Interviewer: What is the target?

Designer: A bacterial DUF4442 domain-containing protein, or possibly one domain of it. The site combines a glutamate-rich helix, a neighboring strand and loops that include the N-terminus.

Interviewer: The target sequence is MKTTQTITLSDAQKKFLSQLANPSRFKLFLLSQVPMAFLAGVGLKELNGEQARISVPYRWLNKNPFRSMYFAVMSMAAEISTGTLALLAAHGHRPKVAGIVTGMEASFTKKATKLTTFVCQDGELLREAVEKCMQTQEPVKVRAKTIGTMKDGTEVATFYFEWSFKQKEKR

The starting binder, a nanobody, is QVQLVESGGGLVQPRGSLRLSCAASGFTIYDARMSWYRQAPGKEREMVSTIYVQIDRINYSDSVKGRFTISRDNAKNTVYLHMNSLKPEDTAVYYCNARFGGRDPWGQGTQVTVSS

Backbone model:
């Protein structure tokens, strides 16, 4: 029997999630905070407390010389799928919690020639990492996994992003 | 295929000790929240201990805190439950559970019986 152990979001985090999960507001967020992703056409398919689904289209701006998607563009969409959940996890704490990517690992298994969606399902893991960071007052590193698939179900890439969370000190 | 296999259960005297093992296959425990649950006859399954392996974030239920210790061996892809100071009320079937990538598999359980 599964208990209703939902990931506990604060009221501030719930508000942040509701604002960011709106596709139009997500585009504005990208334009202001990640303008390269906005230009690449990165889009929100789904965002909740457990997962993020982030799309990136195959288009002229995003191609490589081999008629497939440029790996850096895929990496950007992949990072955003983990980074959106990391931002949610870090949001609303006092003292503030900052997160940065400190490493990445990628494998590419097939060419991405169509719209590709990166799904990260590590929302709970990222929030628990922030909770540990706040409780121990030490930086916490955690890796989040994201998998890119095309619409027909073809898996094209797997990424891991190492996130480091650190609680900012007040002066 | 994803599989969790518990072992190490048995009959033990009060104040005795026992070590349970949960061997995982088909995924790495490093990426998972690994948990021990137990279910006594006529009762609901309850959480005993949880570990997020990557970050060593560990939680215990109040009923076992200070007596039980969860640990892992990433090389063997295995989690352990070290049970000390056992009481008759610890008698239950103990289950291993994992949560990763939207999946929530369970083992078949191992019986722990603490005689009075």
């Amino acid at each position: 029997m599964k208990t209703t152990q939902t990931i506990t979001l604060s009221d501030a985090q719930k508000k942040f999630l509701s604002q960011l999960a709106n596709p139009s507001r997500f585009k504005l967020f990208l334009l202001s905070q990640v303008p390269m992703a906005f230009l690449a056409g990165v889009g929100l398919k789904e965002l909740n407390g457990e997962q993020a689904r982030i799309s990136v289209p195959y288009r002229w701006l995003n191609k490589n010389p081999f008629r497939s998607m440029y790996f850096a563009v895929m990496s950007m969409a992949a990072e955003i799928s983990t980074g959106t959940l990391a931002l949610l996890a870090a949001h609303g704490h006092r003292p503030k919690v900052a997160g940065i990517v400190t490493g990445m690992e990628a494998s590419f298994t097939k060419k991405a020639t169509k719209l590709t969606t990166f799904v990260c399902q590590d929302g709970e893991l990222l929030r628990e990492a922030v909770e540990k960071c706040m409780q121990t007052q030490e930086p916490v590193k955690v890796r989040a996994k994201t998998i890119g698939t095309m619409k027909d179900g073809t898996e094209v890439a797997t990424f891991y992003f190492e996130w480091s969370f650190k609680q900012k000190e007040k002066r | 295929q994803v599989q969790l296999v518990e072992s190490g259960g048995g009959l033990v005297q009060p104040r005795g000790s026992l070590r349970l093992s949960c061997a995982a296959s088909g995924f790495t425990i490093y990426d998972a929240r690994m948990s021990w649950y137990r279910q006594a006859p006529g009762k609901e399954r309850e959480m005993v201990s949880t570990i997020y392996v990557q970050i060593d974030r560990i939680n215990y239920s109040d009923s076992v805190k200070g007596r039980f210790t969860i640990s892992r061996d990433n090389a063997k892809n295995t989690v352990y439950l070290h049970m000390n100071s056992l009481k008759p009320e610890d008698t239950a079937v103990y289950y291993c559970n994992a949560r990763f990538g939207g999946r929530d598999p369970w083992g078949q359980g191992t019986q722990v019986t603490v005689s009075s």

Designer: Numbering runs sequentially along each chain. All structures and binding changes here are computed, not measured.

Interviewer: In the binder's CDR2, Y52 hydrogen-bonds to target E124 and lies against L125 and E128. Might Y52->R be expected to bind more poorly?

Designer: No, it should bind better. Arginine still rests on L125 and E128 and adds a salt bridge to E128, so positive charge probably suits this acidic helix. This becomes the parent sequence.

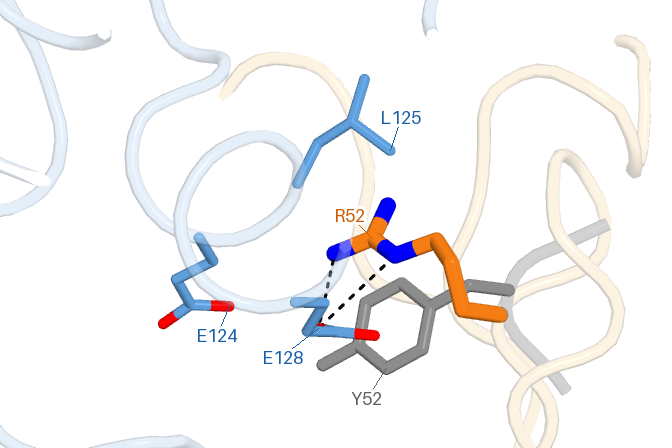
Y52->R beside target E124, L125 and E128, with the old side chain gray, the new one orange and target residues blue. The close-ups each come from a single predicted structure, whose polar contacts are dashed; the discussion ignores those that don't recur across predictions.

Interviewer: R33 in CDR1 forms salt bridges with target E124 and E128, and T50 in CDR2 touches target Q5. Does R33->P/T50->H hurt binding?

Designer: Yes, severely, by prediction, and no reliable pose emerges. Proline may distort the backbone, or histidine may crowd the interface. Both are dropped.

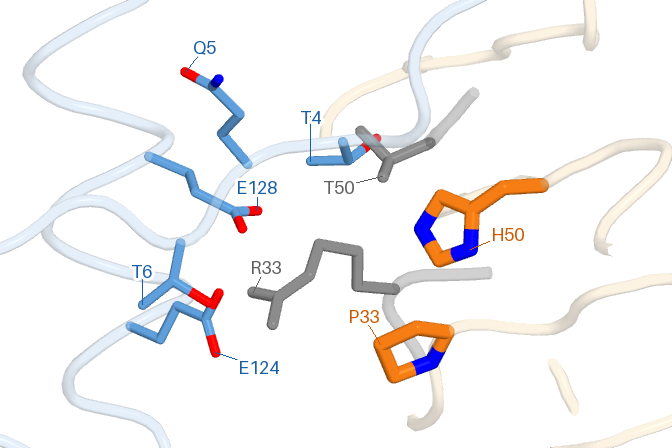
R33->P/T50->H with target T4, Q5, T6, E124 and E128.

Interviewer: N59 in CDR2 has no lasting target contact, and G101 in CDR3 grazes target Q121. What is the impact of N59->L/G101->D?

Designer: Predicted binding strength increases. Leucine settles against target T6, aspartate pairs with target K145, and the binder's R52 gains a salt bridge to target E124. Either mutation could be responsible, and both join the parent sequence.

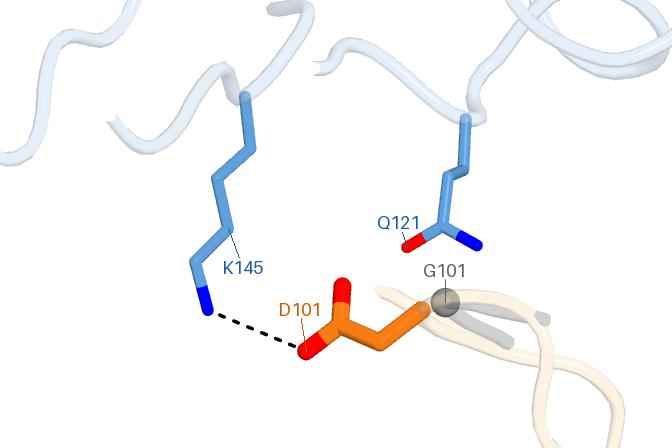
G101->D with target Q121 and K145.

Interviewer: R57 in CDR2 pairs with target E128 and E131 and hydrogen-bonds to the T6 backbone. N97 in CDR3 brushes target T3. Does R57->F/N97->V weaken the interaction?

Designer: No, the modelled interaction tightens. Phenylalanine lies across target I7, E128, E131 and K132, and valine meets T3. Charged side chains have nonpolar stems, so covering these may repay the lost salt bridges, though valine could also explain the gain. Both carry forward.

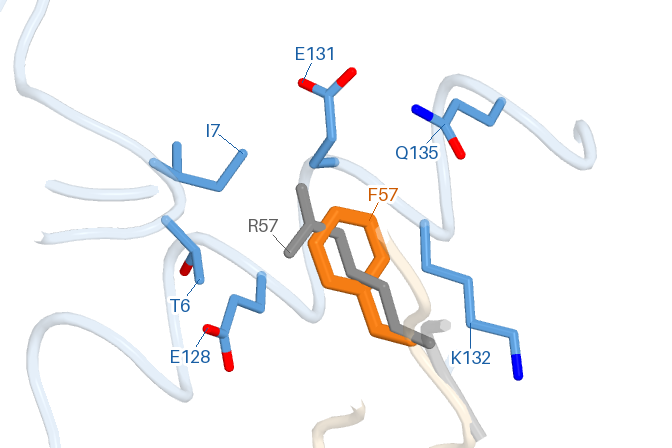
R57->F with target T6, I7, E128, E131, K132 and Q135.

Interviewer: F57 now covers that patch, and D104 in CDR3 hydrogen-bonds to target T3. Might F57->K/D104->V bind more poorly?

Designer: Yes, much poorer binding is expected. The pose shifts, lysine pairs with target E131 but leaves I7 and K132, and valine cannot replace aspartate's hydrogen bonds. Either loss could matter, and the parent sequence stands.

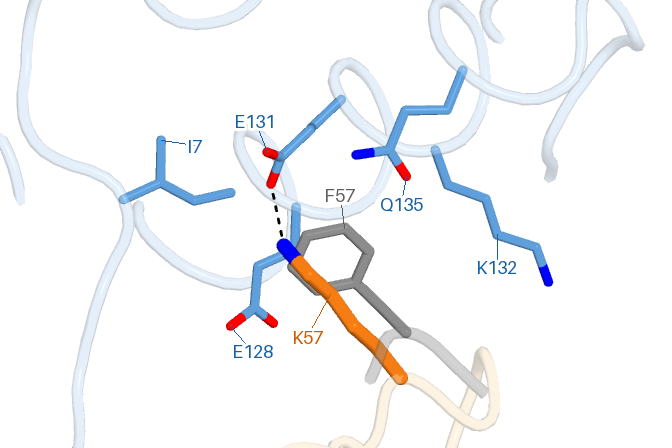
F57->K with target I7, E128, E131, K132 and Q135.

Interviewer: The binder's R52 pairs with target E124 and E128, and its L59 rests on target T6. Does R52->Y/L59->E hurt binding?

Designer: Yes, the prediction is far worse, so neither stays. Tyrosine hydrogen-bonds to E124 but gives up the salt bridges, while the new glutamate sits near E128. Both make the binder more negative beside an acidic helix, which is probably costly.

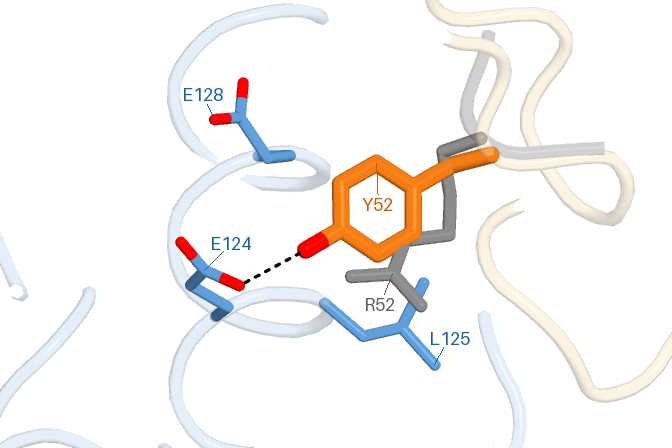
R52->Y with target E124, L125 and E128.

Interviewer: In the parent sequence, T50 touches target T6. What does T50->I do to binding strength?

Designer: It is essentially unaffected in the prediction. Isoleucine, also a branched side chain, keeps that contact, suggesting the hydroxyl is dispensable. The parent sequence keeps threonine.

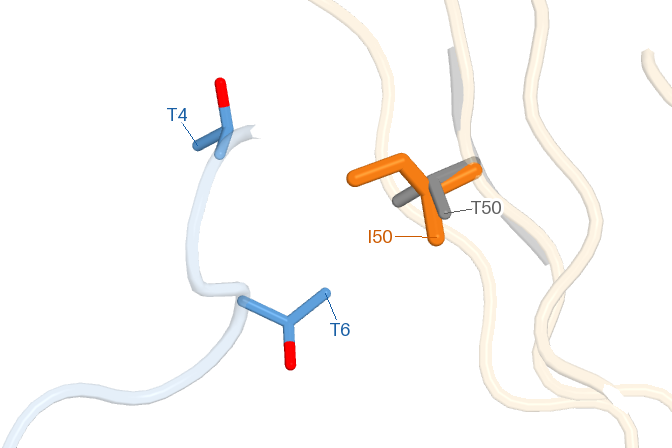
T50->I with target T4 and T6.

Interviewer: T28 in CDR1 makes no stable target contact, while F57 spans target I7 and the helix. Does T28->D/F57->Y weaken the interaction?

Designer: No, it should be about the same. Aspartate also stays off the target, and tyrosine covers the same residues as phenylalanine, so either ring appears to serve. Neither mutation is adopted.

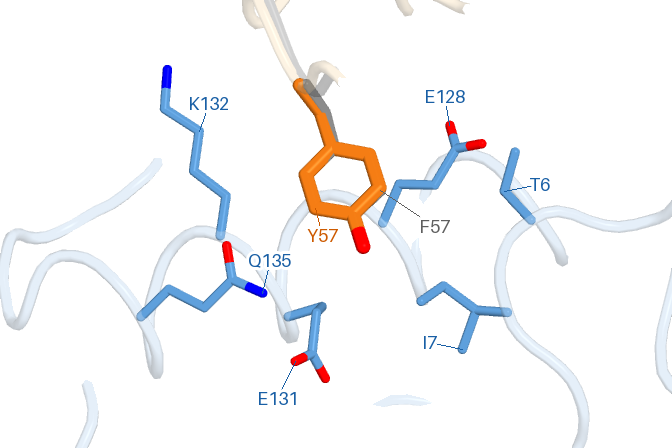
F57->Y with target T6, I7, E128, E131, K132 and Q135.

Interviewer: I55 in CDR2 nestles against target E128, A129 and V142, and its backbone hydrogen-bonds to K132. Might I55->R be expected to bind more poorly?

Designer: Yes, poorer binding is expected. Arginine reaches target D122, L125 and the R143 backbone, but the pose shifts and some contacts with target T3 and T4 disappear. The niche between helix and strand probably prefers a compact hydrophobic group, so isoleucine stays.

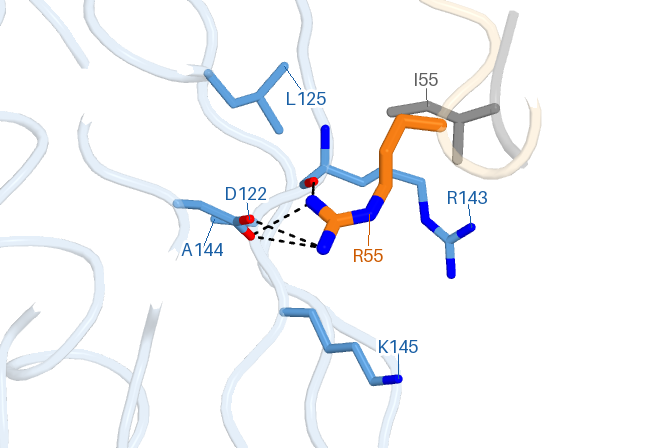
I55->R, with the old binder laid onto the new pose, beside target D122, L125, R143, A144 and K145.

Interviewer: G102 in CDR3 only skims target Q121. Does G102->F hurt binding?

Designer: No, predicted binding is essentially unchanged. The ring reaches target E50, Q51 and Q121, but this polar surface may offer it little reward. Glycine remains.

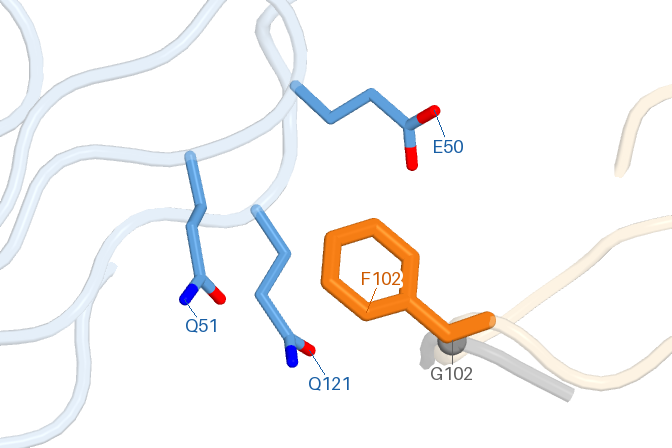
G102->F with target E50, Q51 and Q121.

Interviewer: Q54 in CDR2 rests on target V142 and R143 and hydrogen-bonds to the R143 backbone. F57 lies on target I7 and the helix. How does Q54->L/F57->L affect binding strength?

Designer: It falls sharply in the prediction. L54 has no amide for that hydrogen bond and loses hold of the strand, while L57 keeps the helix but misses I7. Either could be to blame, and both are discarded.

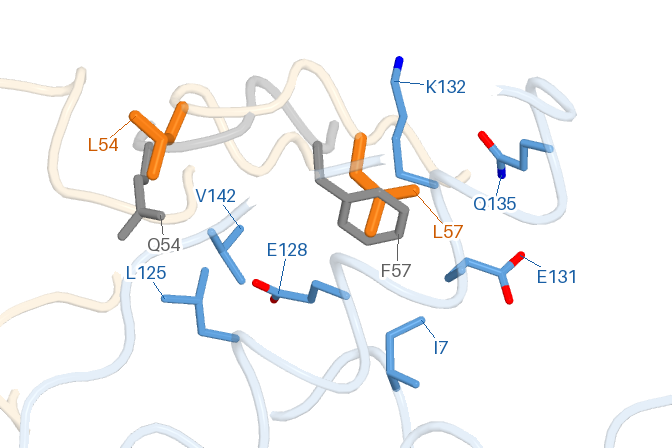
Q54->L/F57->L with target I7, L125, E128, E131, K132, Q135 and V142.

Interviewer: Back to the binder's L59, against target T6. Does L59->R weaken the interaction?

Designer: No, the computed interaction is essentially unaffected. Arginine makes only glancing contact with target T6, I7 and E128, so leucine's packing seems to contribute little. The parent sequence is unchanged.

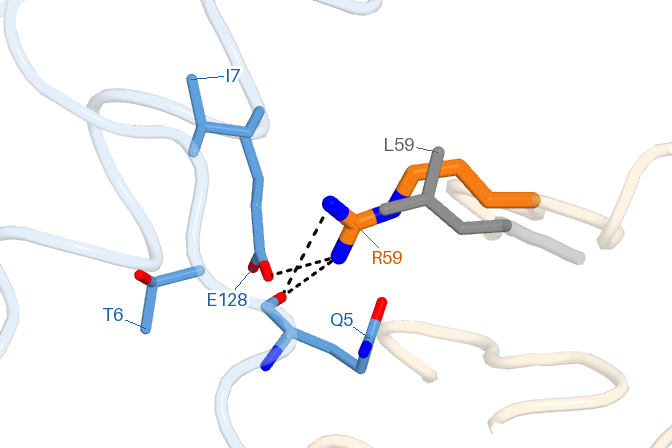
L59->R with target Q5, T6, I7 and E128.

Interviewer: With L59 on target T6 and G102 just reaching target Q121, might L59->P/G102->S bind more poorly?

Designer: No, binding should be similar. Proline keeps the T6 contact and serine hydrogen-bonds to Q121. Both positions look tolerant, and neither mutation carries forward.

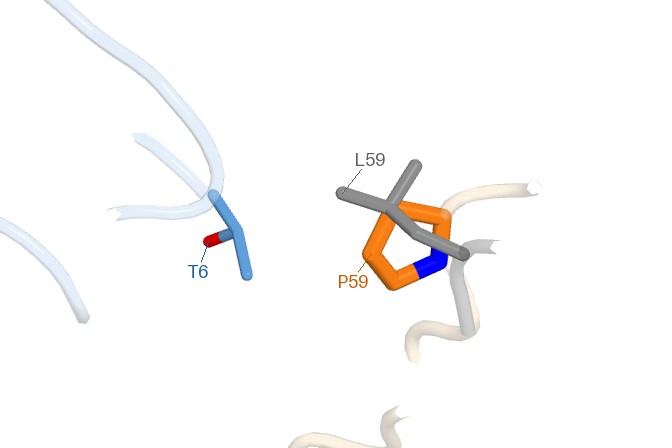
L59->P with target T6.

Interviewer: The binder's R33 now hydrogen-bonds to target T3 and the T4 backbone, touches T6 and pairs with E124. Its V97 sits against T3. Does R33->Y/V97->S hurt binding?

Designer: Yes, badly, according to the prediction. Tyrosine keeps only T6, serine hardly reaches T3, and the binder's D104 loses its hydrogen bonds to T3. A looser hold on the N-terminus may explain it, whichever mutation is responsible. Both are rejected.

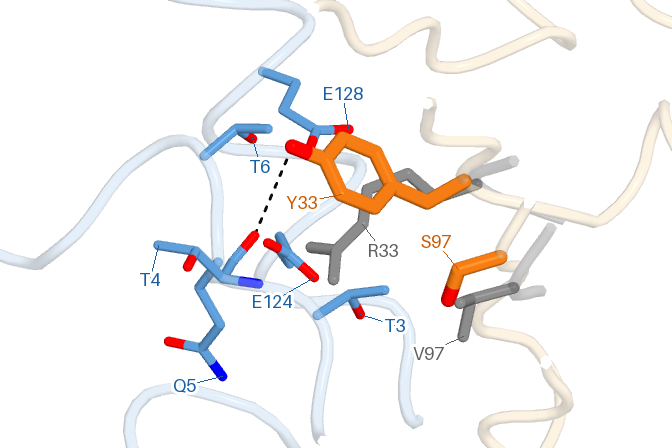
R33->Y/V97->S with target T3, T4, Q5, T6, E124 and E128.

Interviewer: The binder's Q54 lies along target V142 and hydrogen-bonds to the R143 backbone. What is the impact of Q54->W?

Designer: Predicted binding strength drops steeply. Tryptophan keeps V142 but bonds to the target's K141 backbone instead, while the binder's I55 loses V142 and its R52 loses the salt bridge to E124. The bulky ring probably disturbs CDR2's fit. Glutamine stays.

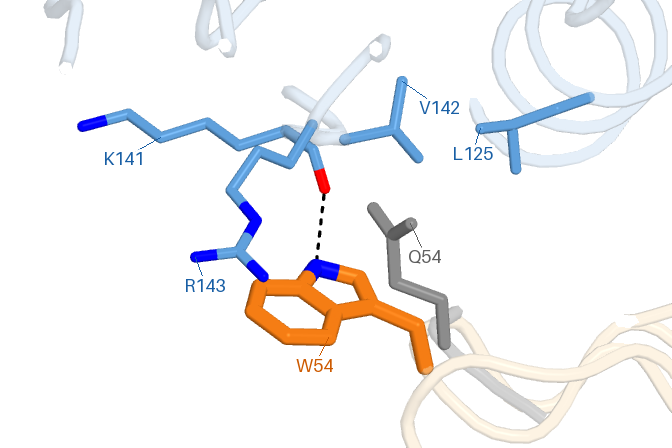
Q54->W with target L125, K141, V142 and R143.

Interviewer: In the current parent sequence, D101 only brushes target Q121 and K145. Does D101->E weaken the interaction?

Designer: No, little change is expected. The longer glutamate makes the same faint contacts, suggesting that the earlier salt bridge to K145 is not a firm anchor. Aspartate remains.

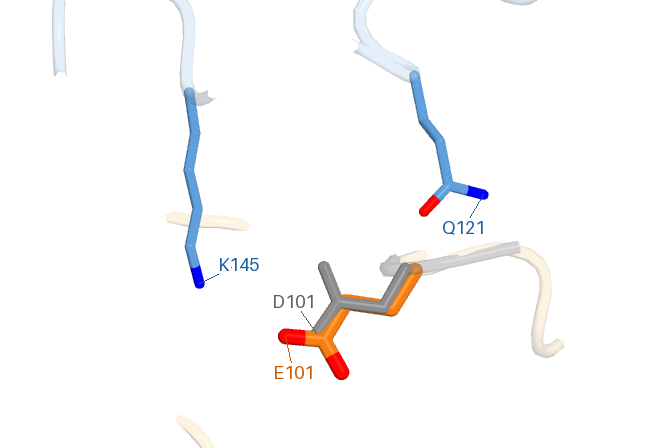
D101->E with target Q121 and K145.

Interviewer: R33 links target T3, T4, T6 and E124, and L59 touches T6. Might R33->L/L59->M be expected to bind more poorly?

Designer: No, binding should be similar. Both new side chains touch T6. R33's polar contacts vanish, but the binder's R99 leaves target E50 and hydrogen-bonds to T3 and T4, perhaps compensating. Arginine at 33 thus appears replaceable, although the parent sequence keeps it.

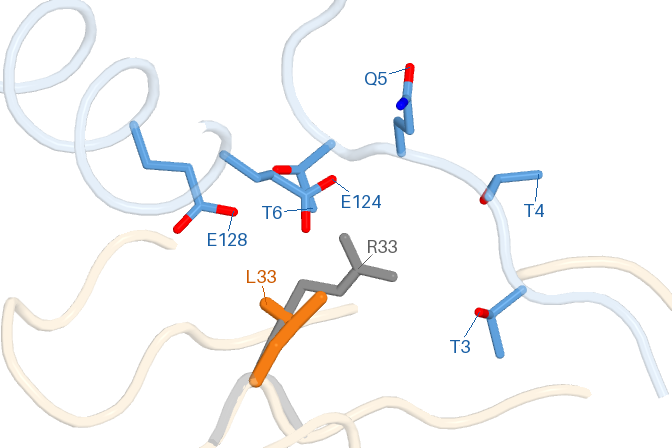
R33->L with target T3, T4, Q5, T6, E124 and E128.

Interviewer: Which design comes out best overall?

Designer: The one carrying Y52->R/R57->F/N59->L/N97->V/G101->D. It is predicted to bind far better than the start, with a confidently modelled interface. Its sequence is QVQLVESGGGLVQPRGSLRLSCAASGFTIYDARMSWYRQAPGKEREMVSTIRVQIDFILYSDSVKGRFTISRDNAKNTVYLHMNSLKPEDTAVYYCVARFDGRDPWGQGTQVTVSS

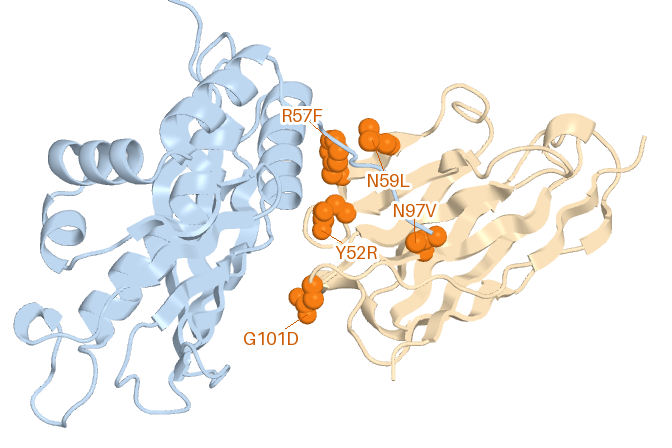
The whole final complex, with the target pale blue, the binder pale orange and side chains that differ from the start as orange spheres.

Interviewer: What does this target want from a binder?

Designer: The predictions favor a closely fitted CDR2. That means arginine at 52 facing target E124 and E128, glutamine at 54 bonding to the strand's backbone, and a compact hydrophobic residue at 55 against target A129 and V142. An aromatic ring at 57 appears to suit target I7 and the helix, though it is only ever changed alongside another position.

They also favor holding the target's N-terminus. The binder's V97 and D104 meet T3, and its framework helps, with Y37 on T3 and T4, and R45 and W106 on M1. Binder R99 adds salt bridges to target E50 and E124. Positions 59 and 102 accept varied side chains, 50 accepts isoleucine, and 101 takes either acid.

The predictions argue against tryptophan at 54 and arginine at 55. From paired mutations, they also caution against extra negative charge near the acidic helix, losing the ring at 57, proline or tyrosine at 33, and loosening the contacts around target T3. A new salt bridge or a larger contact patch does not by itself ensure better predicted binding.